# Designing a minibinder against a DUF6314 domain

The target, a DUF6314 domain-containing protein from Moritella, poses a problem of mixed chemistry. Its strands and loops display aromatic and aliphatic side chains beside exposed backbone groups, arginines and lysines. A binder must cover nonpolar surface while finding partners for the polar groups it takes away from water.

Target sequence: MQTLTQLWDLLNRLNRFSFKVNADNESVTGWQGKGQGLIKRRASGETEVSQPESGAIVETIERGYYYVSADRKVPMHNQYLWQFKGDYIRLTHLRLGWDKPVFLFDIIENRYDELVTRQSHQCAADNYDASFVLSPDSLAMQWRIQGPKKREVLDYIYSV

The starting design is a minibinder of 65 residues in three helices: EPTLSEEFRAFLVEGLAAAYRRFENDDDDDDDDRRFQKFYQEIRDSGVTQAEFLSVVDAAEELLQ

Folding the sequences together gives this model.
Amino acid sequence: MQTLTQLWDLLNRLNRFSFKVNADNESVTGWQGKGQGLIKRRASGETEVSQPESGAIVETIERGYYYVSADRKVPMHNQYLWQFKGDYIRLTHLRLGWDKPVFLFDIIENRYDELVTRQSHQCAADNYDASFVLSPDSLAMQWRIQGPKKREVLDYIYSV
Amino acid sequence: EPTLSEEFRAFLVEGLAAAYRRFENDDDDDDDDRRFQKFYQEIRDSGVTQAEFLSVVDAAEELLQ
């Protein structure tokens, strides 16, 4: 699981994020735009581990701006919990902080050493899936969200 | 179609204005972060369109003047 361990090492070093959101033509809400900001991390203290222990966690707190148009920006905030489980990383959205965490999907390494989602859990009426491209100091993560009102693709870049 | 009740719109306007003030102060209070996260999640879950949200942004910016 060298690729998964490399992802875990990167997650413990993230400092910045950016994204672009595109609603498709079937989306009722019609959200378009991009955003960027900084990541604060709250971790269980793993900073120099080539092999993280099962049960290790990192919480990422994203604070920045969403640009709804060229001259209109709004503050934004997201909070995620990443859990190293040995042969997978569990991603949870902390939508209401720690009171009601929402499981999104597990990230595994397939037989081609690629990061993929394991069969994801449907979150309320919305289905969440993702694709990944890992680099030494960045993760490109494309979110796909499909539900009754939302049909969105978010192209995220996480970086050091 | 009316997607925003007057009460919910007022909630969004007040919440966004508060979010602007917090980002100006760079406040790192955990209780404020939790409330802010809840506010954003309510926007995303509500089905508010981008156009409706821009109207809320306009109103929130007026509160900050």

All structures and outcomes here come from a structural model, so they are plausible predictions that no experiment has checked. Each round makes one or more substitutions in the incumbent, the best design so far, and is compared with it. Substitutions are carried forward only when the variant becomes the new incumbent.

## The face of helix 2

Round 1 makes Y40W, and predicted binding is improved. In helix 2, binder Tyr40 lies against target Pro75 and Met76 and hydrogen-bonds to the Pro75 backbone. Tryptophan keeps that bond and the Met76 contact, and trades packing against Pro75 for target Trp31 and Val74. The larger indole probably covers more nonpolar surface while still offering a hydrogen-bond donor. This variant becomes the incumbent.

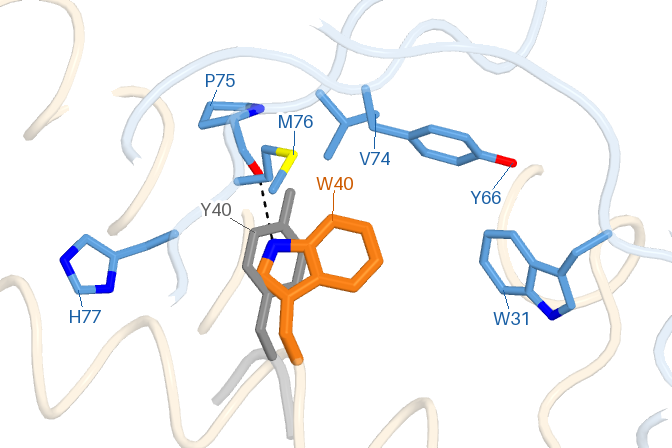
Y40W, with the old side chain in gray, the new one in orange, and target residues including Trp31, Val74, Pro75 and Met76 in blue. The close-ups each come from a single predicted structure, whose polar contacts are dashed; the discussion ignores those that don't recur across predictions.

Round 2 combines D33N, F36I and Q41A, for a large predicted gain. Binder Asn33 adds a hydrogen bond to target His77, which the aspartate only rests against. Binder Ile36 covers target Pro75, Met76 and His77, as phenylalanine does, while Ala41 gives up a hydrogen bond to target Arg95. Nearby, binder Gln37 gains a hydrogen bond to target Gln79. Better polar pairing around His77 may be the reason, but the credit cannot be divided. All three substitutions enter the incumbent.

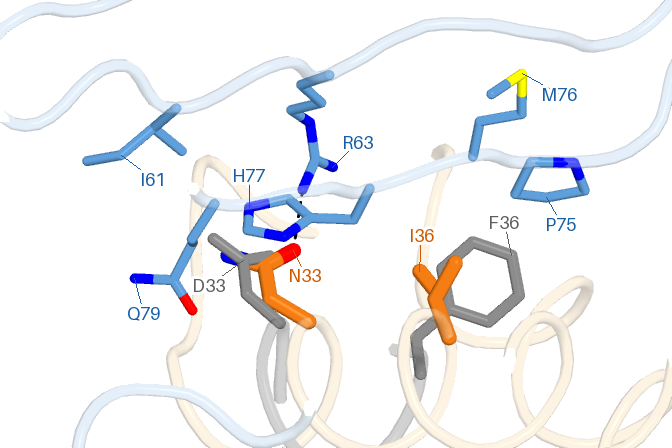
F36I and D33N beside target Pro75, Met76, His77 and Gln79.

## Helix 3 and the loop before it

With F39M and Q50M in round 3, predicted binding is essentially unchanged. Binder position 39, in helix 2, only grazes the target with either side chain. In helix 3, binder Met50 keeps the glutamine's backbone bond to target Thr29 and its contact with Trp31, but exchanges a hydrogen bond to the target Gln32 backbone for contact with Val68. The polar loss and nonpolar gain may cancel, and the incumbent stays.

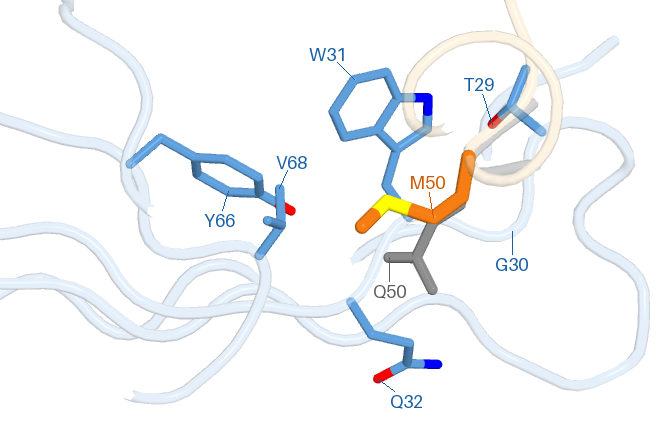
Q50M among target Thr29, Trp31, Gln32 and Val68.

Round 4 pairs T49V with E61D and is strongly disfavored by the calculation. In the loop, binder Val49 meets target Thr29 just as threonine does. In helix 3, binder Asp61 loses the salt bridge that glutamate makes with target Arg72. Aspartate has the same charge but is one methylene shorter, so reach is a likely problem, although losing the threonine hydroxyl could also matter.

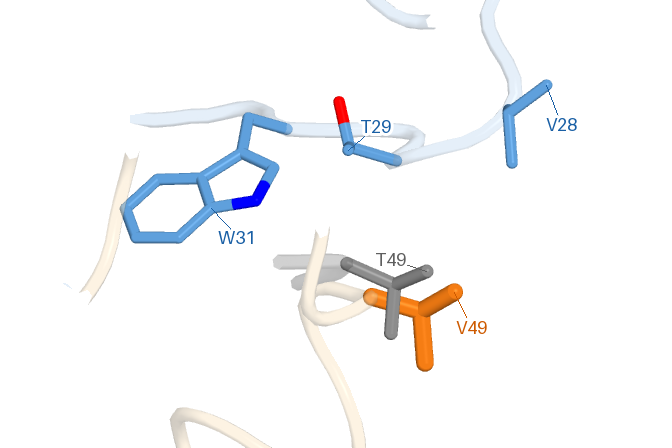
T49V near target Val28, Thr29 and Trp31.

## Where helices 2 and 3 meet the target

Round 5 tries K38Q, with no appreciable predicted change. Both side chains lean from helix 2 onto target Leu96, a contact that seems not to need a positive charge. Binder Arg34 loses its salt bridge to target Asp99 at no evident cost. The incumbent keeps Lys38.

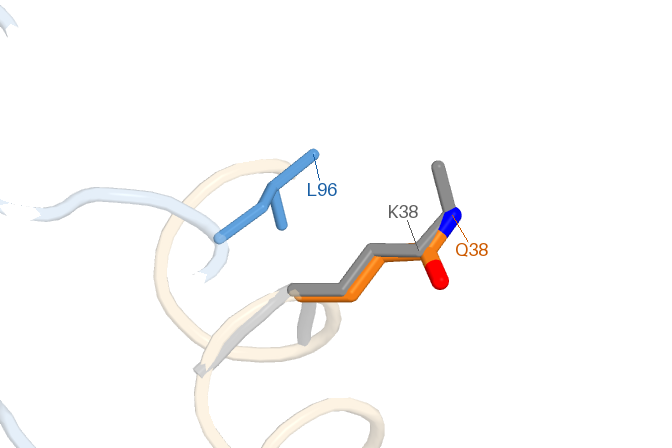
K38Q beside target Leu96.

Round 6 introduces D26N, D30F and F53V, and predicted binding is reduced. Binder positions 26 and 30 have little or no contact before or after. Binder Phe53, however, reaches from helix 3 into a patch formed by target Trp31, Tyr66, Val68 and Val74, of which valine touches only Trp31. An underfilled patch is the likeliest cause, though binder Gln37 also loses contacts and no substitution is tested alone.

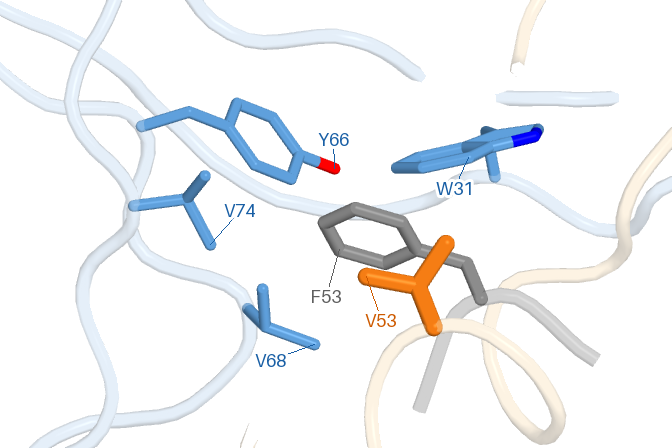
F53V facing target Trp31, Tyr66, Val68 and Val74.

In round 7, Q37T and F53M give a predicted loss. Binder Gln37 hydrogen-bonds to target His77 and Gln79 and to the backbone of Leu94 and Arg95. The shorter threonine bonds only to the His77 backbone and rests against Arg95. Binder Met53 retains target Trp31 and Val74 but misses Tyr66 and Val68. Both a polar network and a nonpolar patch are thinned, and either could account for the result.

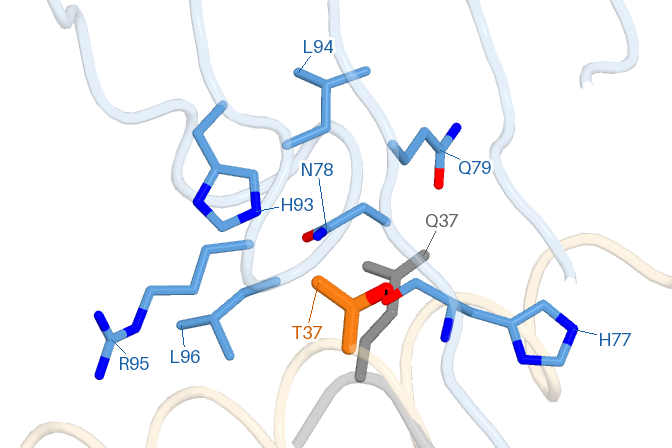
Q37T with target His77, Gln79, Leu94 and Arg95.

Round 8 makes N33H and Q37F, and the predicted loss is large. Binder His33 loses the asparagine's hold on target His77. Binder Phe37 still touches His77, but its side chain cannot replace any of the glutamine's hydrogen bonds. This polar part of the target appears to suit amides better than bulky rings.

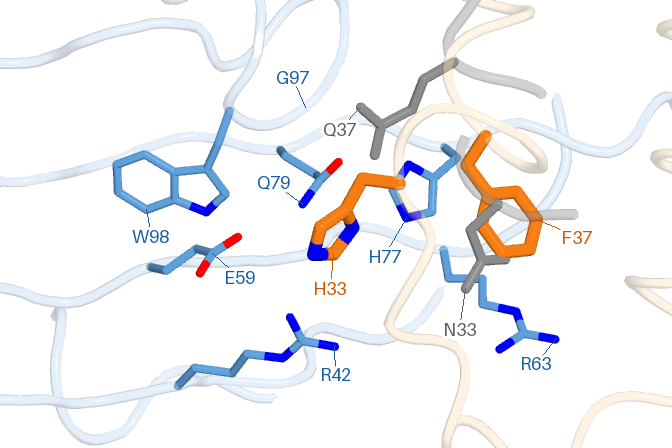
Q37F and N33H near target Arg63, His77, Gln79 and Gly97.

Round 9, F53P alone, is heavily disfavored by the calculation. Binder Phe53 contacts target Trp31, Tyr66, Val68 and Val74, whereas the proline variant cannot be placed reliably on the target, so its contacts are unknown. Proline removes the aromatic ring and lacks the backbone NH used in helical hydrogen bonding, so it may harm both packing and the shape of helix 3.

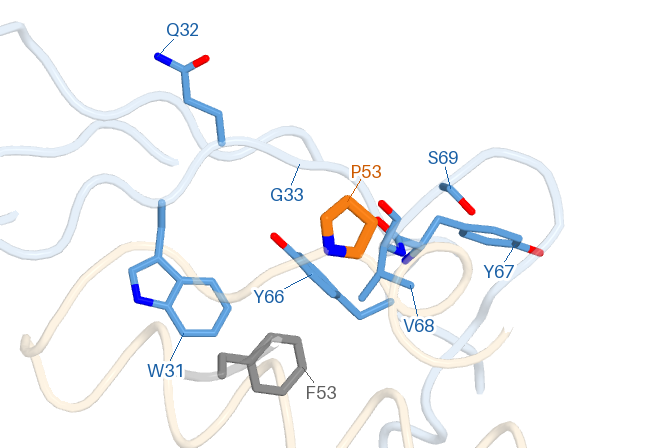
F53P, with the variant laid onto the earlier design's pose, near target Trp31, Tyr66 and Val68.

## Around target Lys150 and Thr29

R44H, in round 10, leaves predicted binding about the same. Binder Arg44, in helix 2, forms a salt bridge with target Glu152 but also sits near the like charge of target Lys150. Histidine removes both interactions and keeps the backbone hydrogen bond to Lys150. Lost attraction and relieved repulsion plausibly balance, and Arg44 stays.

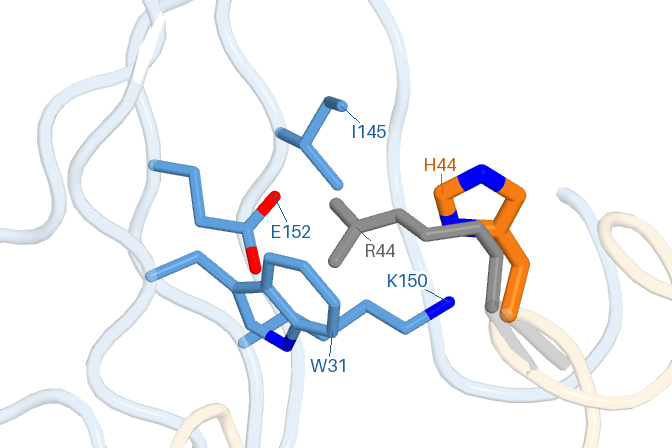
R44H with target Trp31, Ile145, Lys150 and Glu152.

Round 11 brings G47D and S55D, and the calculation favors the pair. In the loop, binder Gly47 merely brushes target Thr29. Aspartate there forms a salt bridge with target Lys150 and lies against Lys149, although it also approaches the negative target Asp126. Binder position 55 has no lasting contact in either form. The new charge pair is the most visible explanation, but an indirect effect of Asp55 is possible. Both join the incumbent.

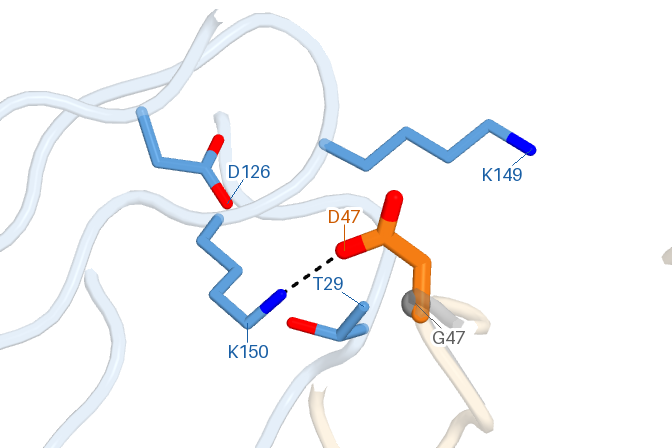
G47D among target Thr29, Asp126, Lys149 and Lys150.

Round 12 combines N25A, D28E and Q50D, and predicted binding is greatly reduced. The binder shifts on the target. Its residue 28 loses a salt bridge to target Lys40, and its residue 50 lets go of target Thr29, Trp31 and Gln32, while position 25 stays out of contact. Even the hydrogen bond from binder Asn33 to target His77 disappears. With the whole pose moving, cause and consequence are hard to separate.

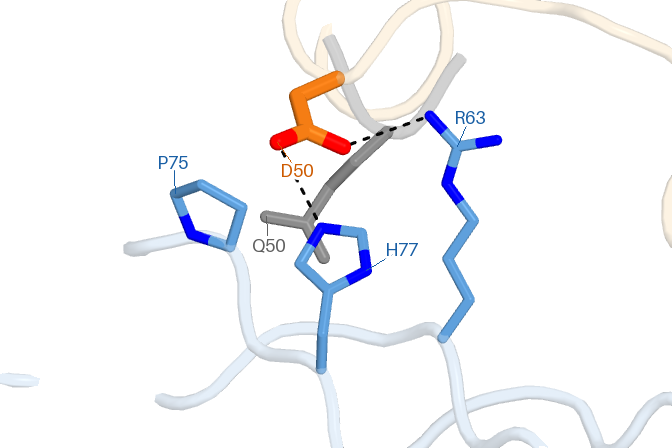
Q50D, with the old binder laid onto the new pose and target Arg63, Pro75 and His77 drawn.

Round 13 tries Q50D with L54A, giving a large predicted loss. Binder Asp50 keeps the backbone bond to target Thr29 and the contact with Trp31, but loses the hydrogen bond to the Gln32 backbone. Binder Ala54 no longer reaches target Val68. Since Met50 also lacks the Gln32 bond and is tolerated, any harm from Asp50 more likely comes from placing a short, charged group against the target's tryptophan.

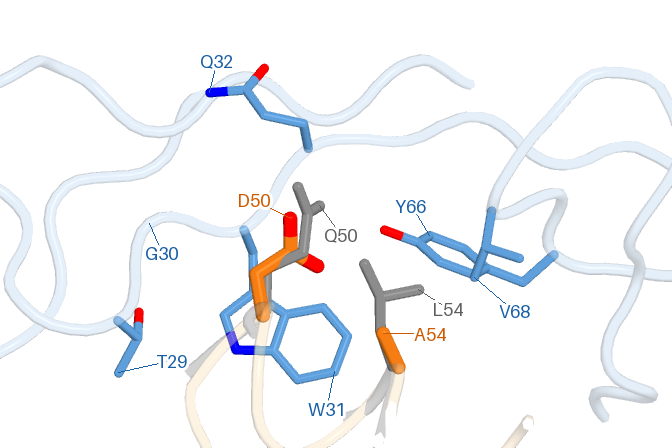
Q50D and L54A beside target Thr29, Trp31, Gln32 and Val68.

## Helix 1, the flanks and the loops

Round 14 repeats K38Q on the present incumbent, and predicted binding is effectively unchanged. Lysine and glutamine now both only skim target Leu96, which suggests that this binder position contributes little. The substitution is not kept.

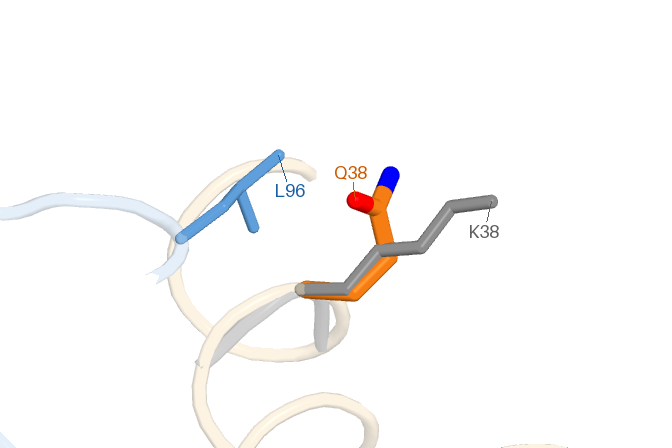
K38Q next to target Leu96.

Round 15 tests E1P, which the calculation neither favors nor disfavors. The binder's first residue makes no persistent contact as either glutamate or proline, and it lies outside the helices, where proline is more easily accommodated. The incumbent stands.

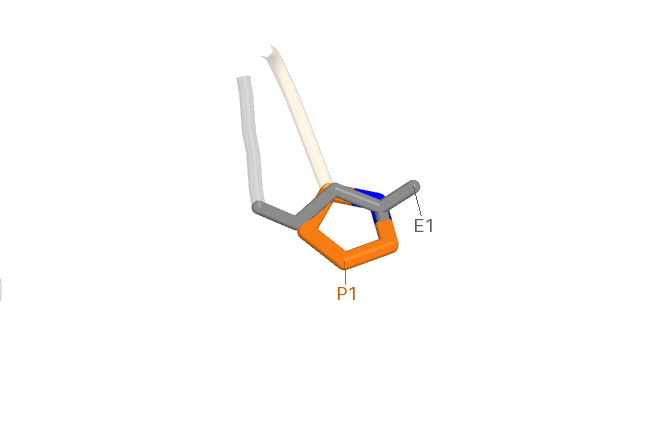
E1P, with no target residue near enough to be drawn.

In round 16, E6P and L54A produce a predicted loss. Binder position 6 is off the interface before and after, though proline could disturb helix 1. Trimming binder Leu54 again removes its contact with target Val68 and leaves only a glancing approach to Arg72. Either substitution could be responsible.

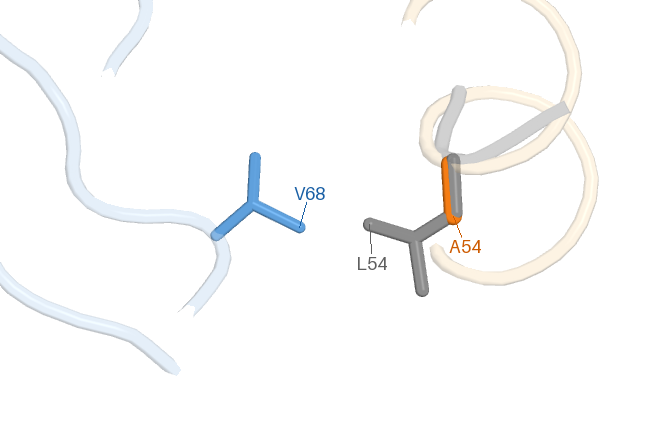
L54A opposite target Val68.

Round 17 joins A19V to N33H, and predicted binding falls sharply. The binder adopts a different pose. Its Val19, in helix 1, lacks the alanine's faint contact with target Pro75, and its His33 loses both hydrogen bonding and packing with target His77. His33 is common to this large loss and that of round 8, which casts suspicion on it without isolating it.

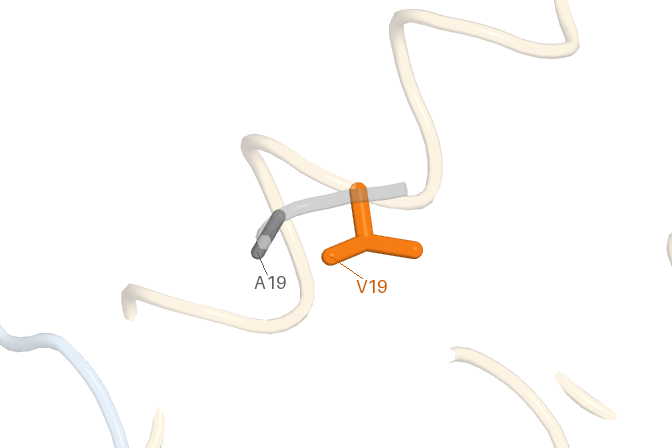
A19V, with no target residue within drawing distance.

Round 18, E14A with L54A, is disfavored by the calculation. Binder position 14, in helix 1, does not engage the target in either form. Binder Ala54 gains a backbone hydrogen bond to target Arg72, but both it and binder Val57 lose contact with target Val68. L54A has now accompanied a loss with three different partners, suggesting that leucine's coverage of Val68 matters.

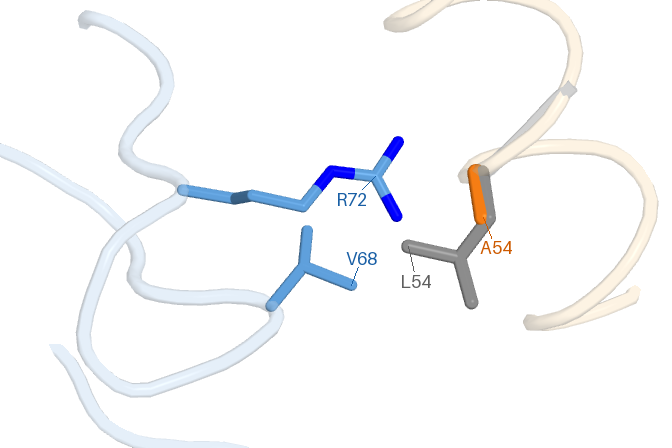
L54A with target Val68 and Arg72.

Round 19 makes D28E alone, with neither a predicted gain nor a loss. In the loop before helix 2, binder Glu28 preserves the salt bridge to target Lys40 and adds contact with Arg63. Either acid seems to serve, so D28E by itself is unlikely to explain round 12, which strengthens the case against Q50D. Asp28 remains.

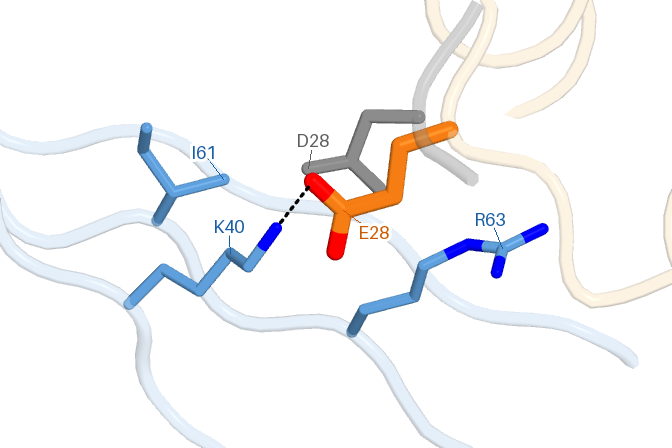
D28E near target Lys40, Ile61 and Arg63.

## The whole interface

The best design overall is the incumbent from round 11, carrying D33N, F36I, Y40W, Q41A, G47D and S55D. It shows a large predicted gain over the start, and its interface is modelled with confidence.

Final sequence: EPTLSEEFRAFLVEGLAAAYRRFENDDDDDDDNRRIQKFWAEIRDSDVTQAEFLDVVDAAEELLQ

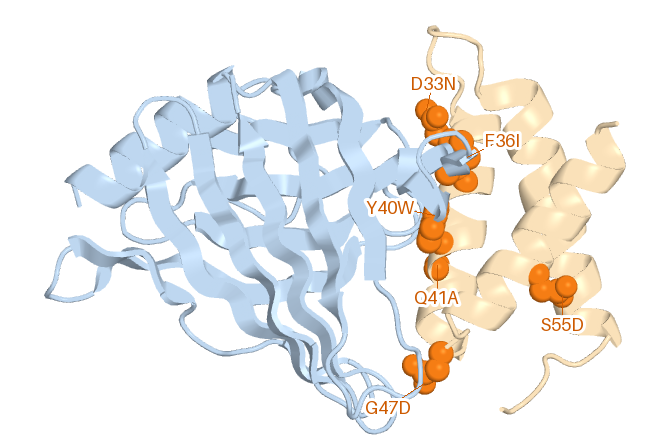
The final complex, with the target in pale blue, the binder in pale orange and the side chains that differ from the start as orange spheres.

The predictions favor a binder that covers target Trp31, Tyr66, Val68 and Val74 with large nonpolar side chains: tryptophan at binder position 40, phenylalanine at 53 and leucine at 54. Beside them, binder Ile36 lies over target Pro75 and Met76, and the amides of binder Asn33 and Gln37 supply hydrogen bonds around target His77 and Gln79. At the rim, the favored design pairs binder acids with target bases: Asp28 or Glu28 with Lys40, Asp47 with Lys150, and Asp58 and Glu61 with Arg72. Binder positions 1, 38 and 44 tolerate the replacements tried, and position 50 appears to accept glutamine or methionine.

The clearest thing to avoid is proline at binder position 53. On the less direct evidence of combined substitutions, the predictions also argue against smaller side chains at 53 and 54, histidine at 33, threonine or phenylalanine at 37, and aspartate at 50 or 61.